Antibody Fv variants against a phage minor tail protein

The target is a minor tail protein from unclassified Caudoviricetes, possibly a single domain of it: MEIKIDVQPANVTKTADRLLEGDAVIWEGNLAVLVEAGFPAFKPDHVDMTLVVYTANGSARVNPIVDRKQEFMTVRMEAR

The starting Fv, numbered sequentially along its heavy (H:) and light (L:) chains: VH: EVQLVESGGGLVQPGGSLRLSCAASGFTSSDSVNHWVRQAPGKGLEWVAYIYPGGDITYYADSVKGRFTISADTSKNTAYLQMNSLRAEDTAVYYCARWVWSEDDDYYPRLYWGQGTLVTVSS VL: DIQMTQSPSSLSASVGDRVTITCRASQSIGINLAWYQQKPGKAPKLLIYSARRLQSGVPSRFSGSRSGTDFTLTISSLQPEDFATYYCQQRKMMEDYTFGQGTKVEIK

The predicted pose of the binder on its target:
């Protein structure tokens, strides 16, 4: 059985330091899922992130290091 | 050449105070994070505190909160650990450690260590 | 407070062996874990940061991995210079940098 997931903006933001593993966000215009995150010791006011970004051509992992207070638009995923 | 040199260790009575220094040379960035890590004789490593001057950030292990104060003088490239109300369990070799980080070389952060300075708290 | 449980406390192995050391965090720490090597009478040396990232100049026989709150340091082929004590360190948040109790690796 295949479950389709609708993606909708939740109109709610979280700062990078408040995101949890599995959270879905918009990254550079695409759906992305936070796989894991940390606070690098060499930049304690930043978050070292692993995102899986989904585009029309597939998915890719990116590893941005962002200010801990950088805001992310969260997305709501609805099964159908 | 990057070097860290700790100083200020010695023998002190319980309840006494010491100030440790960690003088750095060869570093070029003010974004560096300075740590103090201690090791009691024959025991493992224990993190004590860090200071990140670029963000005005300091933090302490619970075991030293309220008794120890970390600070930095960036003009002298030196970090300090003021240790007050010393207890026997504070006896350890104290290491300073410092990250070297540059936006021009962000693929290669490195952590450097001093040689350690012994603090003995004993009647 | 985050507790780090490191195992084993010690091990003996032969040159060429694959050696595995584990750390378990008492709560989620993401990738906020580092591995250190310390030889007697010397300061520690960073091997791995952010769970998997090898520090510059560290031999490729060292690697790190994560499964949830379980973290592993692997030495793929033990060398004579790898005789040391190894520590994990969690670095979750800016306020809590707890070490594991250490694992002494002895060459058999």
């Amino acid at each position: 059985m295949e479950i389709k997931i609708d993606v909708q903006p939740a109109n709610v933001t979280k700062t990078a330091d408040r995101l949890l593993e599995g959270d879905a966000v918009i990254w550079e215009g695409n759906l992305a899922v936070l796989v894991e995150a940390g606070f690098p010791a060499f930049k304690p006011d930043h978050v070292d992130m692993t995102l899986v970004v989904y585009t029309a051509n597939g998915s890719a992992r990116v590893n941005p290091i962002v200010d801990r207070k950088q805001e992310f638009m969260t997305v709501r995923m609805e099964a159908r | 050449e990057v070097q860290l040199v700790e100083s200020g260790g010695g023998l002190v009575q319980p309840g006494g105070s010491l100030r440790l220094s960690c003088a750095a040379s060869g570093f070029t960035s003010s974004d560096s994070v300075n740590h103090w890590v201690r090791q009691a004789p024959g025991k493992g490593l224990e993190w004590v505190a860090y200071i990140y001057p670029g963000g005005d950030i300091t933090y302490y292990a619970d075991s030293v909160k309220g008794r120890f104060t970390i600070s930095a003088d960036t003009s002298k490239n030196t970090a300090y650990l003021q240790m007050n109300s010393l207890r026997a369990e504070d006896t350890a070799v104290y290491y300073c450690a410092r990250w070297v980080w540059s936006e021009d070389d962000d693929y290669y952060p490195r952590l450097y260590w001093g040689q350690g300075t012994l603090v003995t708290v004993s009647s | 407070d985050i507790q780090m449980t490191q195992s084993p406390s010690s091990l003996s192995a032969s040159v060429g062996d694959r050696v595995t050391i584990t750390c378990r965090a008492s709560q989620s720490i993401g990738i906020n874990l580092a591995w250190y090597q310390q030889k007697p009478g010397k300061a520690p040396k960073l091997l791995i940061y952010s769970a998997r990232r090898l520090q510059s100049g560290v031999p490729s026989r060292f690697s790190g991995s994560r499964s949830g709150t379980d973290f592993t340091l692997t030495i793929s082929s033990l060398q004579p210079e790898d005789f040391a004590t190894y520590y994990c360190q969690q670095r979750k948040m800016m306020e809590d940098y707890t070490f594991g109790q250490g694992t002494k690796v002895e060459i058999k």

All structures and outcomes here come from computed models judged at the interface, not from measurement.

1. The first swap, L:Y97R, puts a positive charge in CDR-L3. The starting design cannot be placed reliably on the target, so L:Tyr97 has no known partner. The variant ranks about the same. Its placement is just as uncertain, and the starting design is kept.

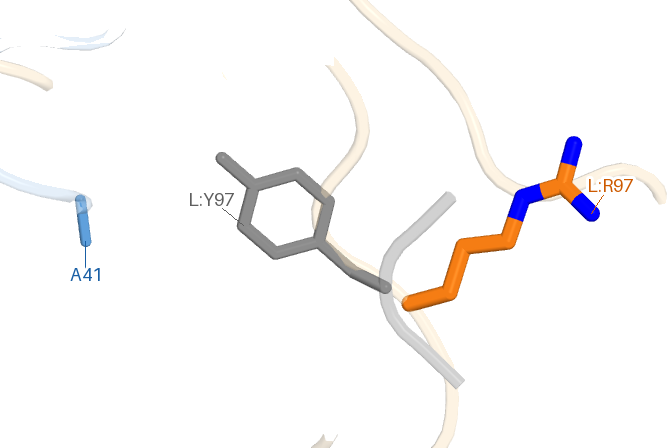
L:Y97R near target Ala41, with the old side chain in gray, the new one in orange and target residues in blue. Here and below, any dashes link polar atoms that lie close in one sampled model; the discussion ignores those that don't recur across predictions.

2. L:N32S shortens a polar side chain in CDR-L1, where L:Asn32 likewise has no contacts that can be trusted. Predicted affinity rises sharply, and this becomes the best design so far. The Fv now settles on the target loop running from Phe39 to Asp45, and L:Ser32 hydrogen bonds to the Phe39 backbone. In this sequence context, a small neutral side chain may make the close approach easier.

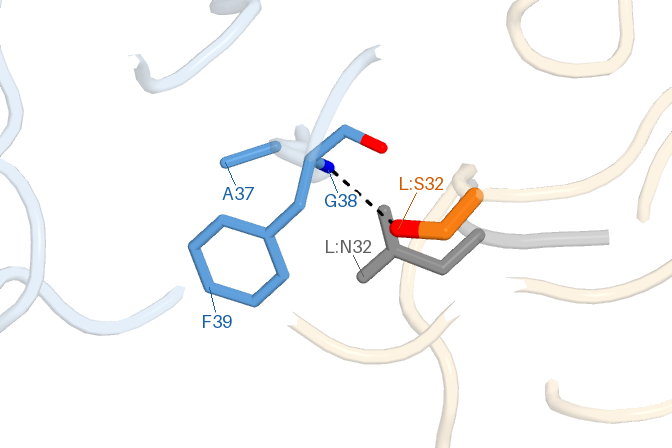
L:N32S beside target Ala37, Gly38 and Phe39.

3. H:D106L replaces a CDR-H3 aspartate that makes no lasting contact with the target. The calculation shows no real preference, and the swap is left out. The leucine lies against target Phe42 and Lys43, and other contacts form, including a hydrogen bond from H:Tyr52 to Lys43. However, H:Val33 leaves Phe42 and L:Arg91 leaves Pro44, so gains and losses may cancel.

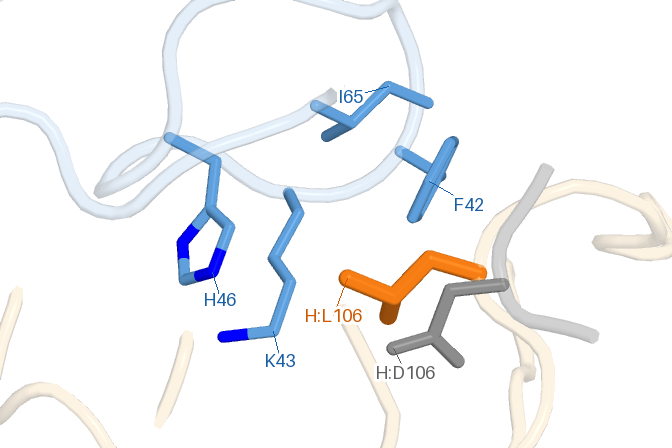
H:D106L with target Phe42, Lys43, His46 and Ile65.

4. H:W99T changes the CDR-H3 tryptophan that covers target Ala41 and Phe42. The variant underperforms in silico and is dropped. Threonine still reaches Phe42 but not Ala41, and H:Val33 also loses Phe42. The broad indole ring probably supplies nonpolar surface that a small side chain cannot.

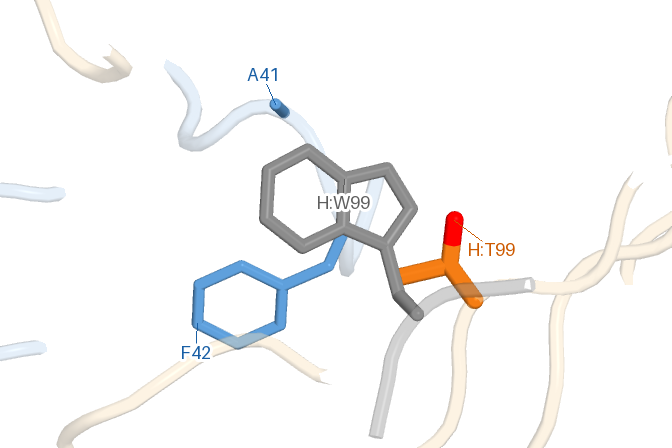
H:W99T with target Ala41 and Phe42.

5. L:Y97F removes the hydroxyl from L:Tyr97, which now rests against target Ala41. Predicted affinity is essentially unchanged, so tyrosine stays. Phenylalanine makes the same contact, suggesting that the hydroxyl adds little.

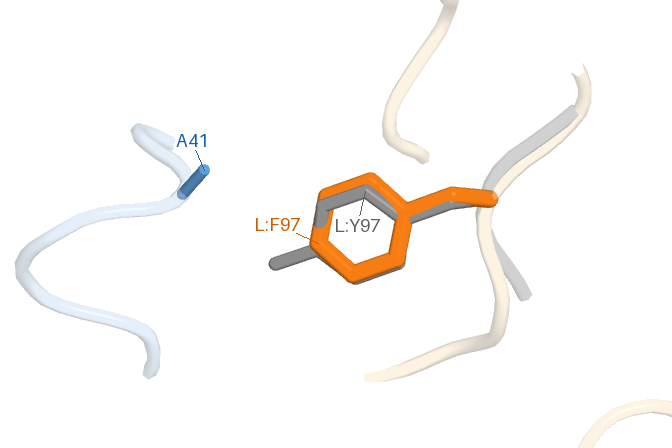
L:Y97F next to target Ala41.

6. H:Y52W + L:Y49K + L:Y97M replaces three tyrosines. H:Tyr52 in CDR-H2 touches target Pro44, the framework residue L:Tyr49 touches Phe42, and L:Tyr97 touches Ala41. The combination is strongly disfavored by the calculation and is discarded. The model no longer finds a dependable binding arrangement. A lysine beside the Phe42 ring or a bulkier ring at Pro44 could be responsible, but this variant cannot separate the swaps.

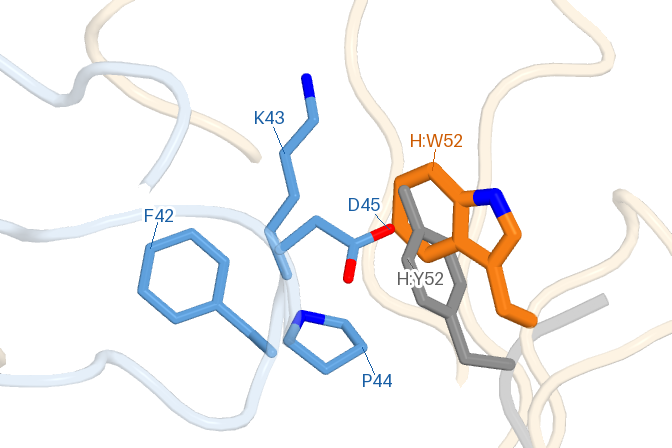
H:Y52W with target Phe42, Lys43, Pro44 and Asp45.

7. H:P109I exchanges a CDR-H3 proline that contacts target Phe42. The variant ranks level with the best design so far, which keeps its proline. Isoleucine meets Phe42 too, so nonpolar contact seems to matter more here than proline's rigidity.

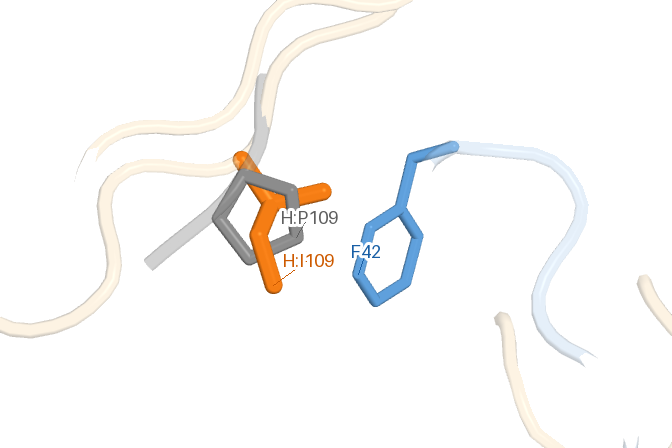
H:P109I beside target Phe42.

8. L:M93Y puts a ring in place of a CDR-L3 methionine that touches target Asp17, Phe39 and Arg68. The swap is computed to be neutral and is not retained. Tyrosine keeps only the Phe39 contact, which hints that the others contribute little.

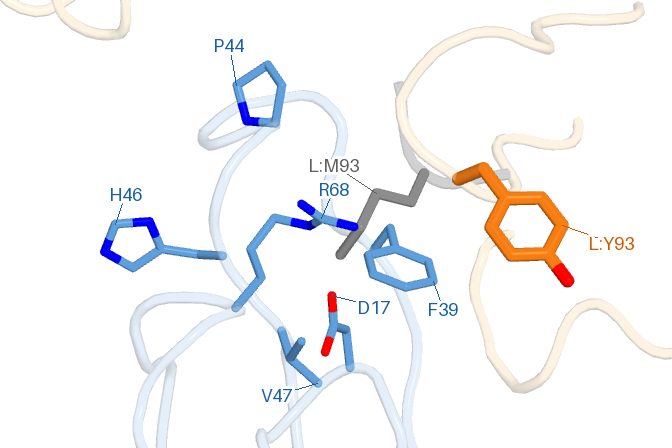
L:M93Y among target Asp17, Phe39, Pro44, His46 and Arg68.

9. L:S32D introduces a negative charge where L:Ser32 hydrogen bonds to the target's Phe39 backbone. Predicted affinity falls, and serine stays. Aspartate keeps that bond and touches Gly38 and Phe39, but H:Tyr50 and L:Arg91 lose contacts with the loop even as new ones form elsewhere. Holding a carboxylate partly out of water against the backbone may cost more than it returns.

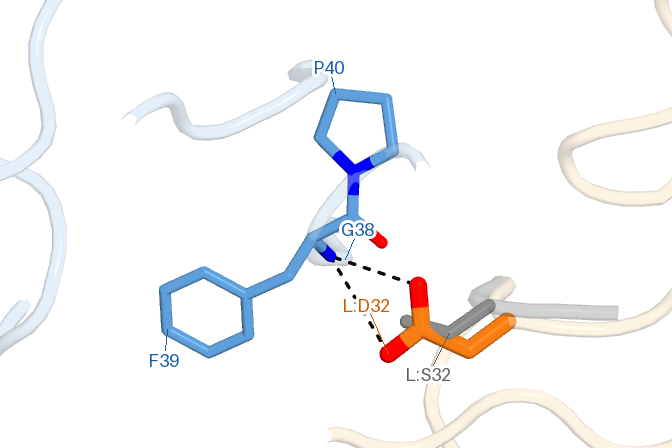
L:S32D with target Gly38, Phe39 and Pro40.

10. L:I31M alters a CDR-L1 isoleucine that lies along target strand residues Glu36 and Ala37, with a backbone-to-backbone hydrogen bond to Ala37. This variant ranks worse and is set aside. Methionine preserves all of these contacts, so they do not explain the drop. The stiffer, branched isoleucine may simply hold this stretch in shape better.

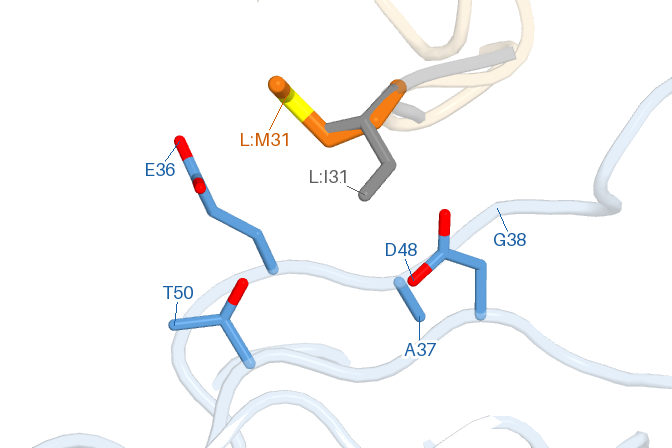
L:I31M with target Glu36, Ala37, Gly38, Asp48 and Thr50.

11. H:D106L + H:Y107N + L:M94D changes both CDR3 loops. H:Asp106 has no stable partner, H:Tyr107 contacts target Ile65, and L:Met94 contacts Arg68. The variant outperforms the best design so far in silico, and all three swaps are carried forward. H:Leu106 meets Phe42, Lys43 and Ile65, H:Asn107 only grazes Asn63 and Ile65, and L:Asp94 forms a salt bridge with Arg68. Elsewhere, H:Glu103 pairs with Lys43 and L:Arg53 bonds to the Asn63 backbone, while H:Val33 and L:Tyr97 lose their contacts with Phe42 and Ala41. H:D106L alone was neutral, so the gain appears to need at least one of the other swaps, though none can be singled out.

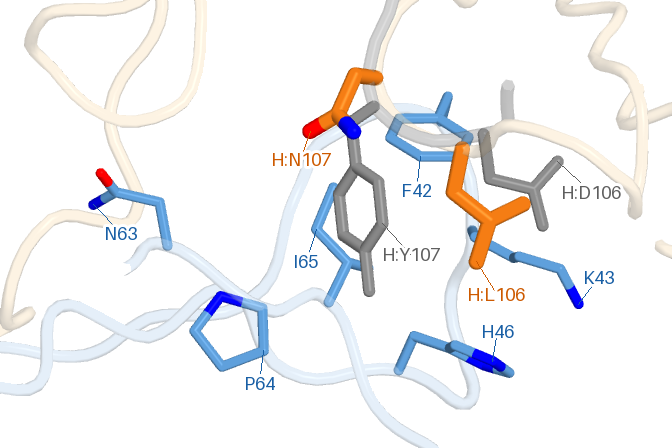
H:D106L + H:Y107N with target Phe42, Lys43, His46, Asn63 and Ile65.

12. L:S32K places a long, positive side chain at the serine that bonds to the target's Phe39 backbone. It is computed to be highly unfavorable and is rejected. The Fv loses its well-defined position on the target. Together with the aspartate result, this suggests a tight site that tolerates neither charge, with lysine's length an added burden.

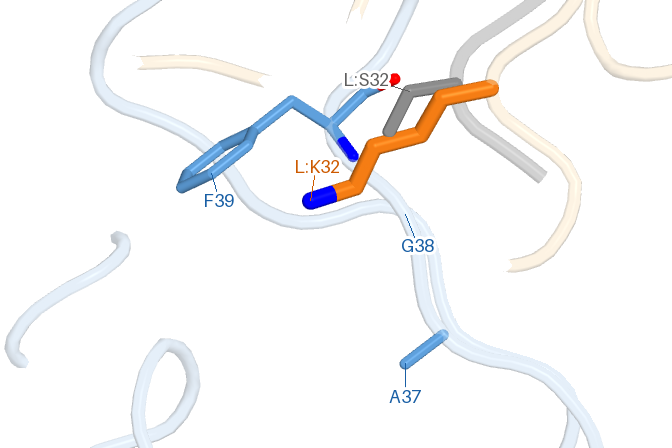
L:S32K beside target Ala37, Gly38 and Phe39.

13. L:R91Q removes the charge from a CDR-L3 arginine lying against target Phe39 and Ala41. Predicted affinity rises, making this the best design so far. Glutamine touches only Ala41, but H:Val33 returns to Phe42 and H:Tyr52 gains contact and a hydrogen bond with Asp45. The salt bridge from L:Asp94 to Arg68 is lost. A shorter, uncharged residue probably lets this largely nonpolar part of the loop sit more comfortably between the chains.

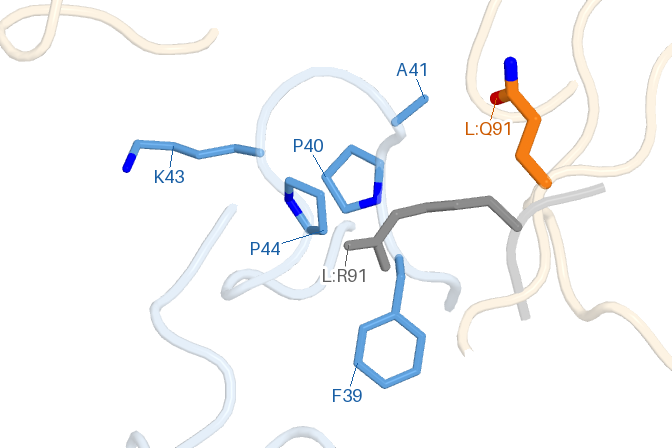
L:R91Q with target Phe39, Pro40, Ala41, Lys43 and Pro44.

14. L:Q91L makes the same position, now in contact with target Ala41, nonpolar. The ranking hardly moves, and glutamine is kept. Leucine also touches Ala41, while the H:Tyr52 bond to Asp45 disappears at no evident cost. The earlier gain therefore seems to come from removing arginine rather than from glutamine's amide.

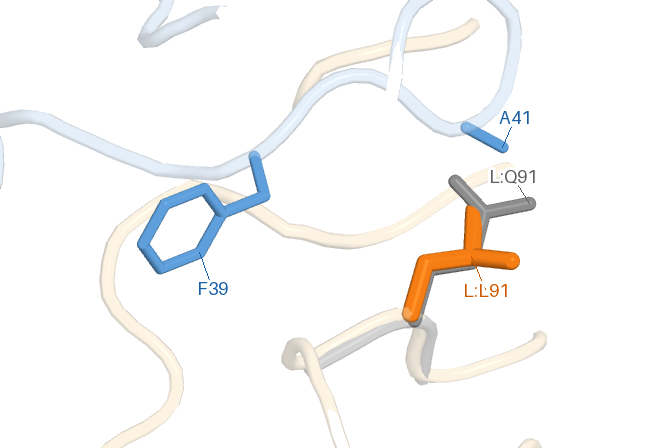
L:Q91L with target Phe39 and Ala41.

15. L:Y49N changes the framework tyrosine that lies against target Phe42. The variant ranks far worse and is abandoned. Asparagine makes no persistent contact, H:Leu106 also loses Phe42, and L:Ile31 loses Asp48. New CDR-L3 contacts, including the restored Arg68 salt bridge, do not compensate. The tyrosine ring appears to be a key wall of the pocket around Phe42, which may also help explain variant 6.

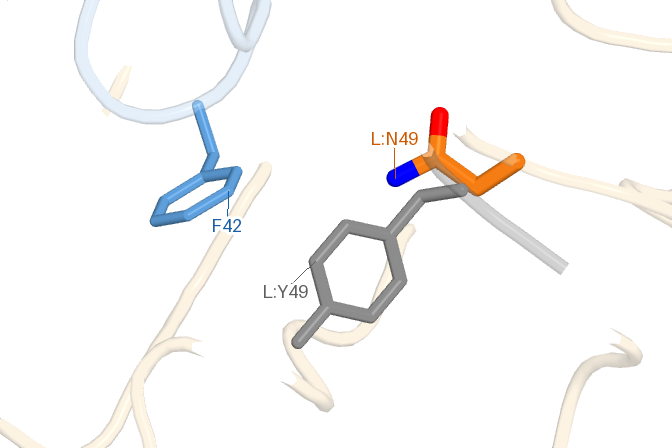
L:Y49N beside target Phe42.

16. H:N107Y + H:P109V + L:R53S alters CDR-H3 and CDR-L2. H:Asn107 skims target Asn63 and Ile65, and H:Pro109 touches Phe42. L:Arg53 lies against Asp48 and Ile65, forms a salt bridge with Asp48 and bonds to the Asn63 backbone. The calculation disfavors the combination, and none of it is kept. H:Val109 still meets Phe42, but H:Tyr107 and L:Ser53 hold no consistent contacts. H:Tyr52 and H:Glu103 also lose their polar links to the loop, although the Arg68 salt bridge returns. Losing the arginine is a plausible cause, but it is not tested alone.

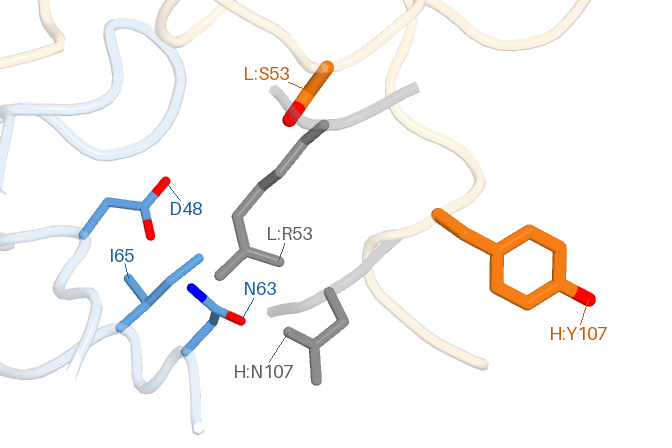
L:R53S + H:N107Y with target Asp48, Asn63 and Ile65.

17. H:T58I changes a CDR-H2 threonine that does not engage the target. Predicted affinity holds steady, and threonine stays. Isoleucine finds no partner either, as expected for a position outside the interface.

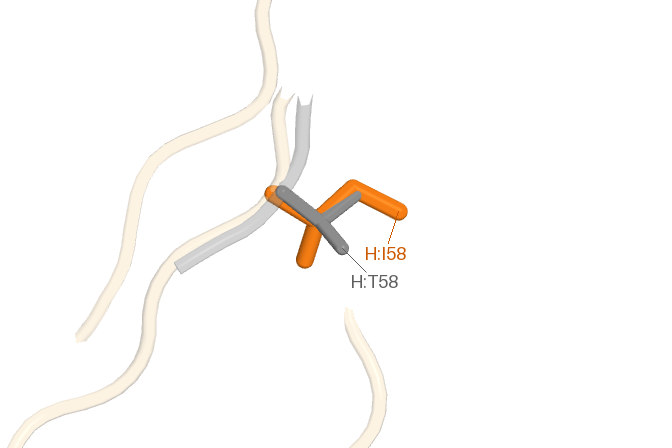
H:T58I, with no target residue close enough to be drawn.

18. L:S32N restores the original asparagine in place of the serine bonded to the target's Phe39 backbone. The variant performs about equally in silico, so serine remains. Asparagine makes the same bond and touches Gly38, with a mix of small gains and losses elsewhere. Serine's large advantage in variant 2 evidently depends on context, and the swaps adopted since may let either neutral residue fit.

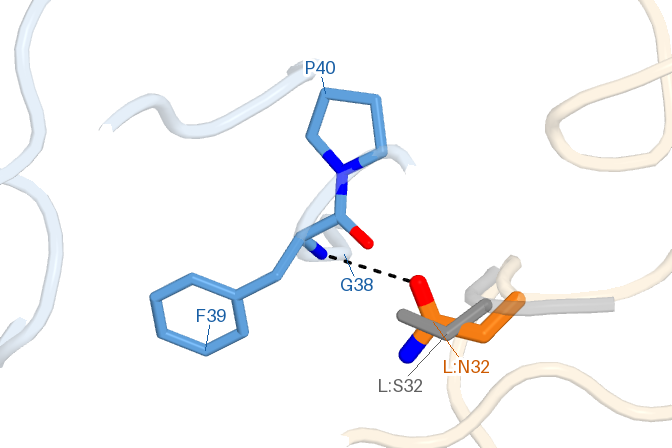
L:S32N with target Gly38, Phe39 and Pro40.

The best design overall is variant 13, which carries L:N32S + H:D106L + H:Y107N + L:M94D + L:R91Q. It ranks far better than the starting design and has a confidently predicted interface.

Its sequence: VH: EVQLVESGGGLVQPGGSLRLSCAASGFTSSDSVNHWVRQAPGKGLEWVAYIYPGGDITYYADSVKGRFTISADTSKNTAYLQMNSLRAEDTAVYYCARWVWSEDDLNYPRLYWGQGTLVTVSS VL: DIQMTQSPSSLSASVGDRVTITCRASQSIGISLAWYQQKPGKAPKLLIYSARRLQSGVPSRFSGSRSGTDFTLTISSLQPEDFATYYCQQQKMDEDYTFGQGTKVEIK

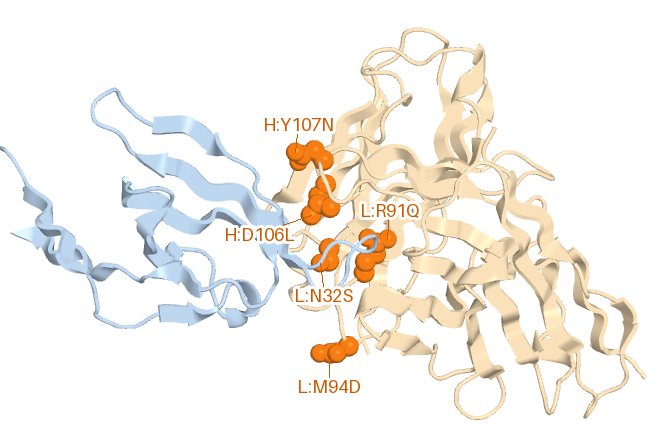
The whole final complex, with the target in pale blue, the binder in pale orange and side chains that differ from the start as orange spheres.

The predictions favor a binder that encloses target Phe42 and neighboring Ala41 with aromatic and aliphatic side chains. L:Tyr49 and H:Trp99 have the clearest support, since a small polar replacement at either lowers predicted affinity. H:Val33, H:Trp101, H:Leu106 and H:Pro109 complete the pocket, and H:109 accepts isoleucine too. Further along the loop, H:Tyr50 and H:Tyr52 cover Pro44, and H:Glu103 pairs with Lys43.

Near the target's Ala37 to Ala41 stretch, the calculation prefers uncharged residues of modest size: isoleucine over methionine at L:31, serine or asparagine at L:32, and glutamine or leucine at L:91. Positive charge appears better placed opposite target Glu21, Glu36 and Asp48, where L:Arg52, L:Arg53 and L:Arg66 form salt bridges, though no single swap tests them. The Arg68 salt bridge seems dispensable, and H:58, L:93 and L:97 show some tolerance. On these predictions, the things to avoid are either charge at L:32, arginine at L:91, and removing the rings of L:Tyr49 or H:Trp99.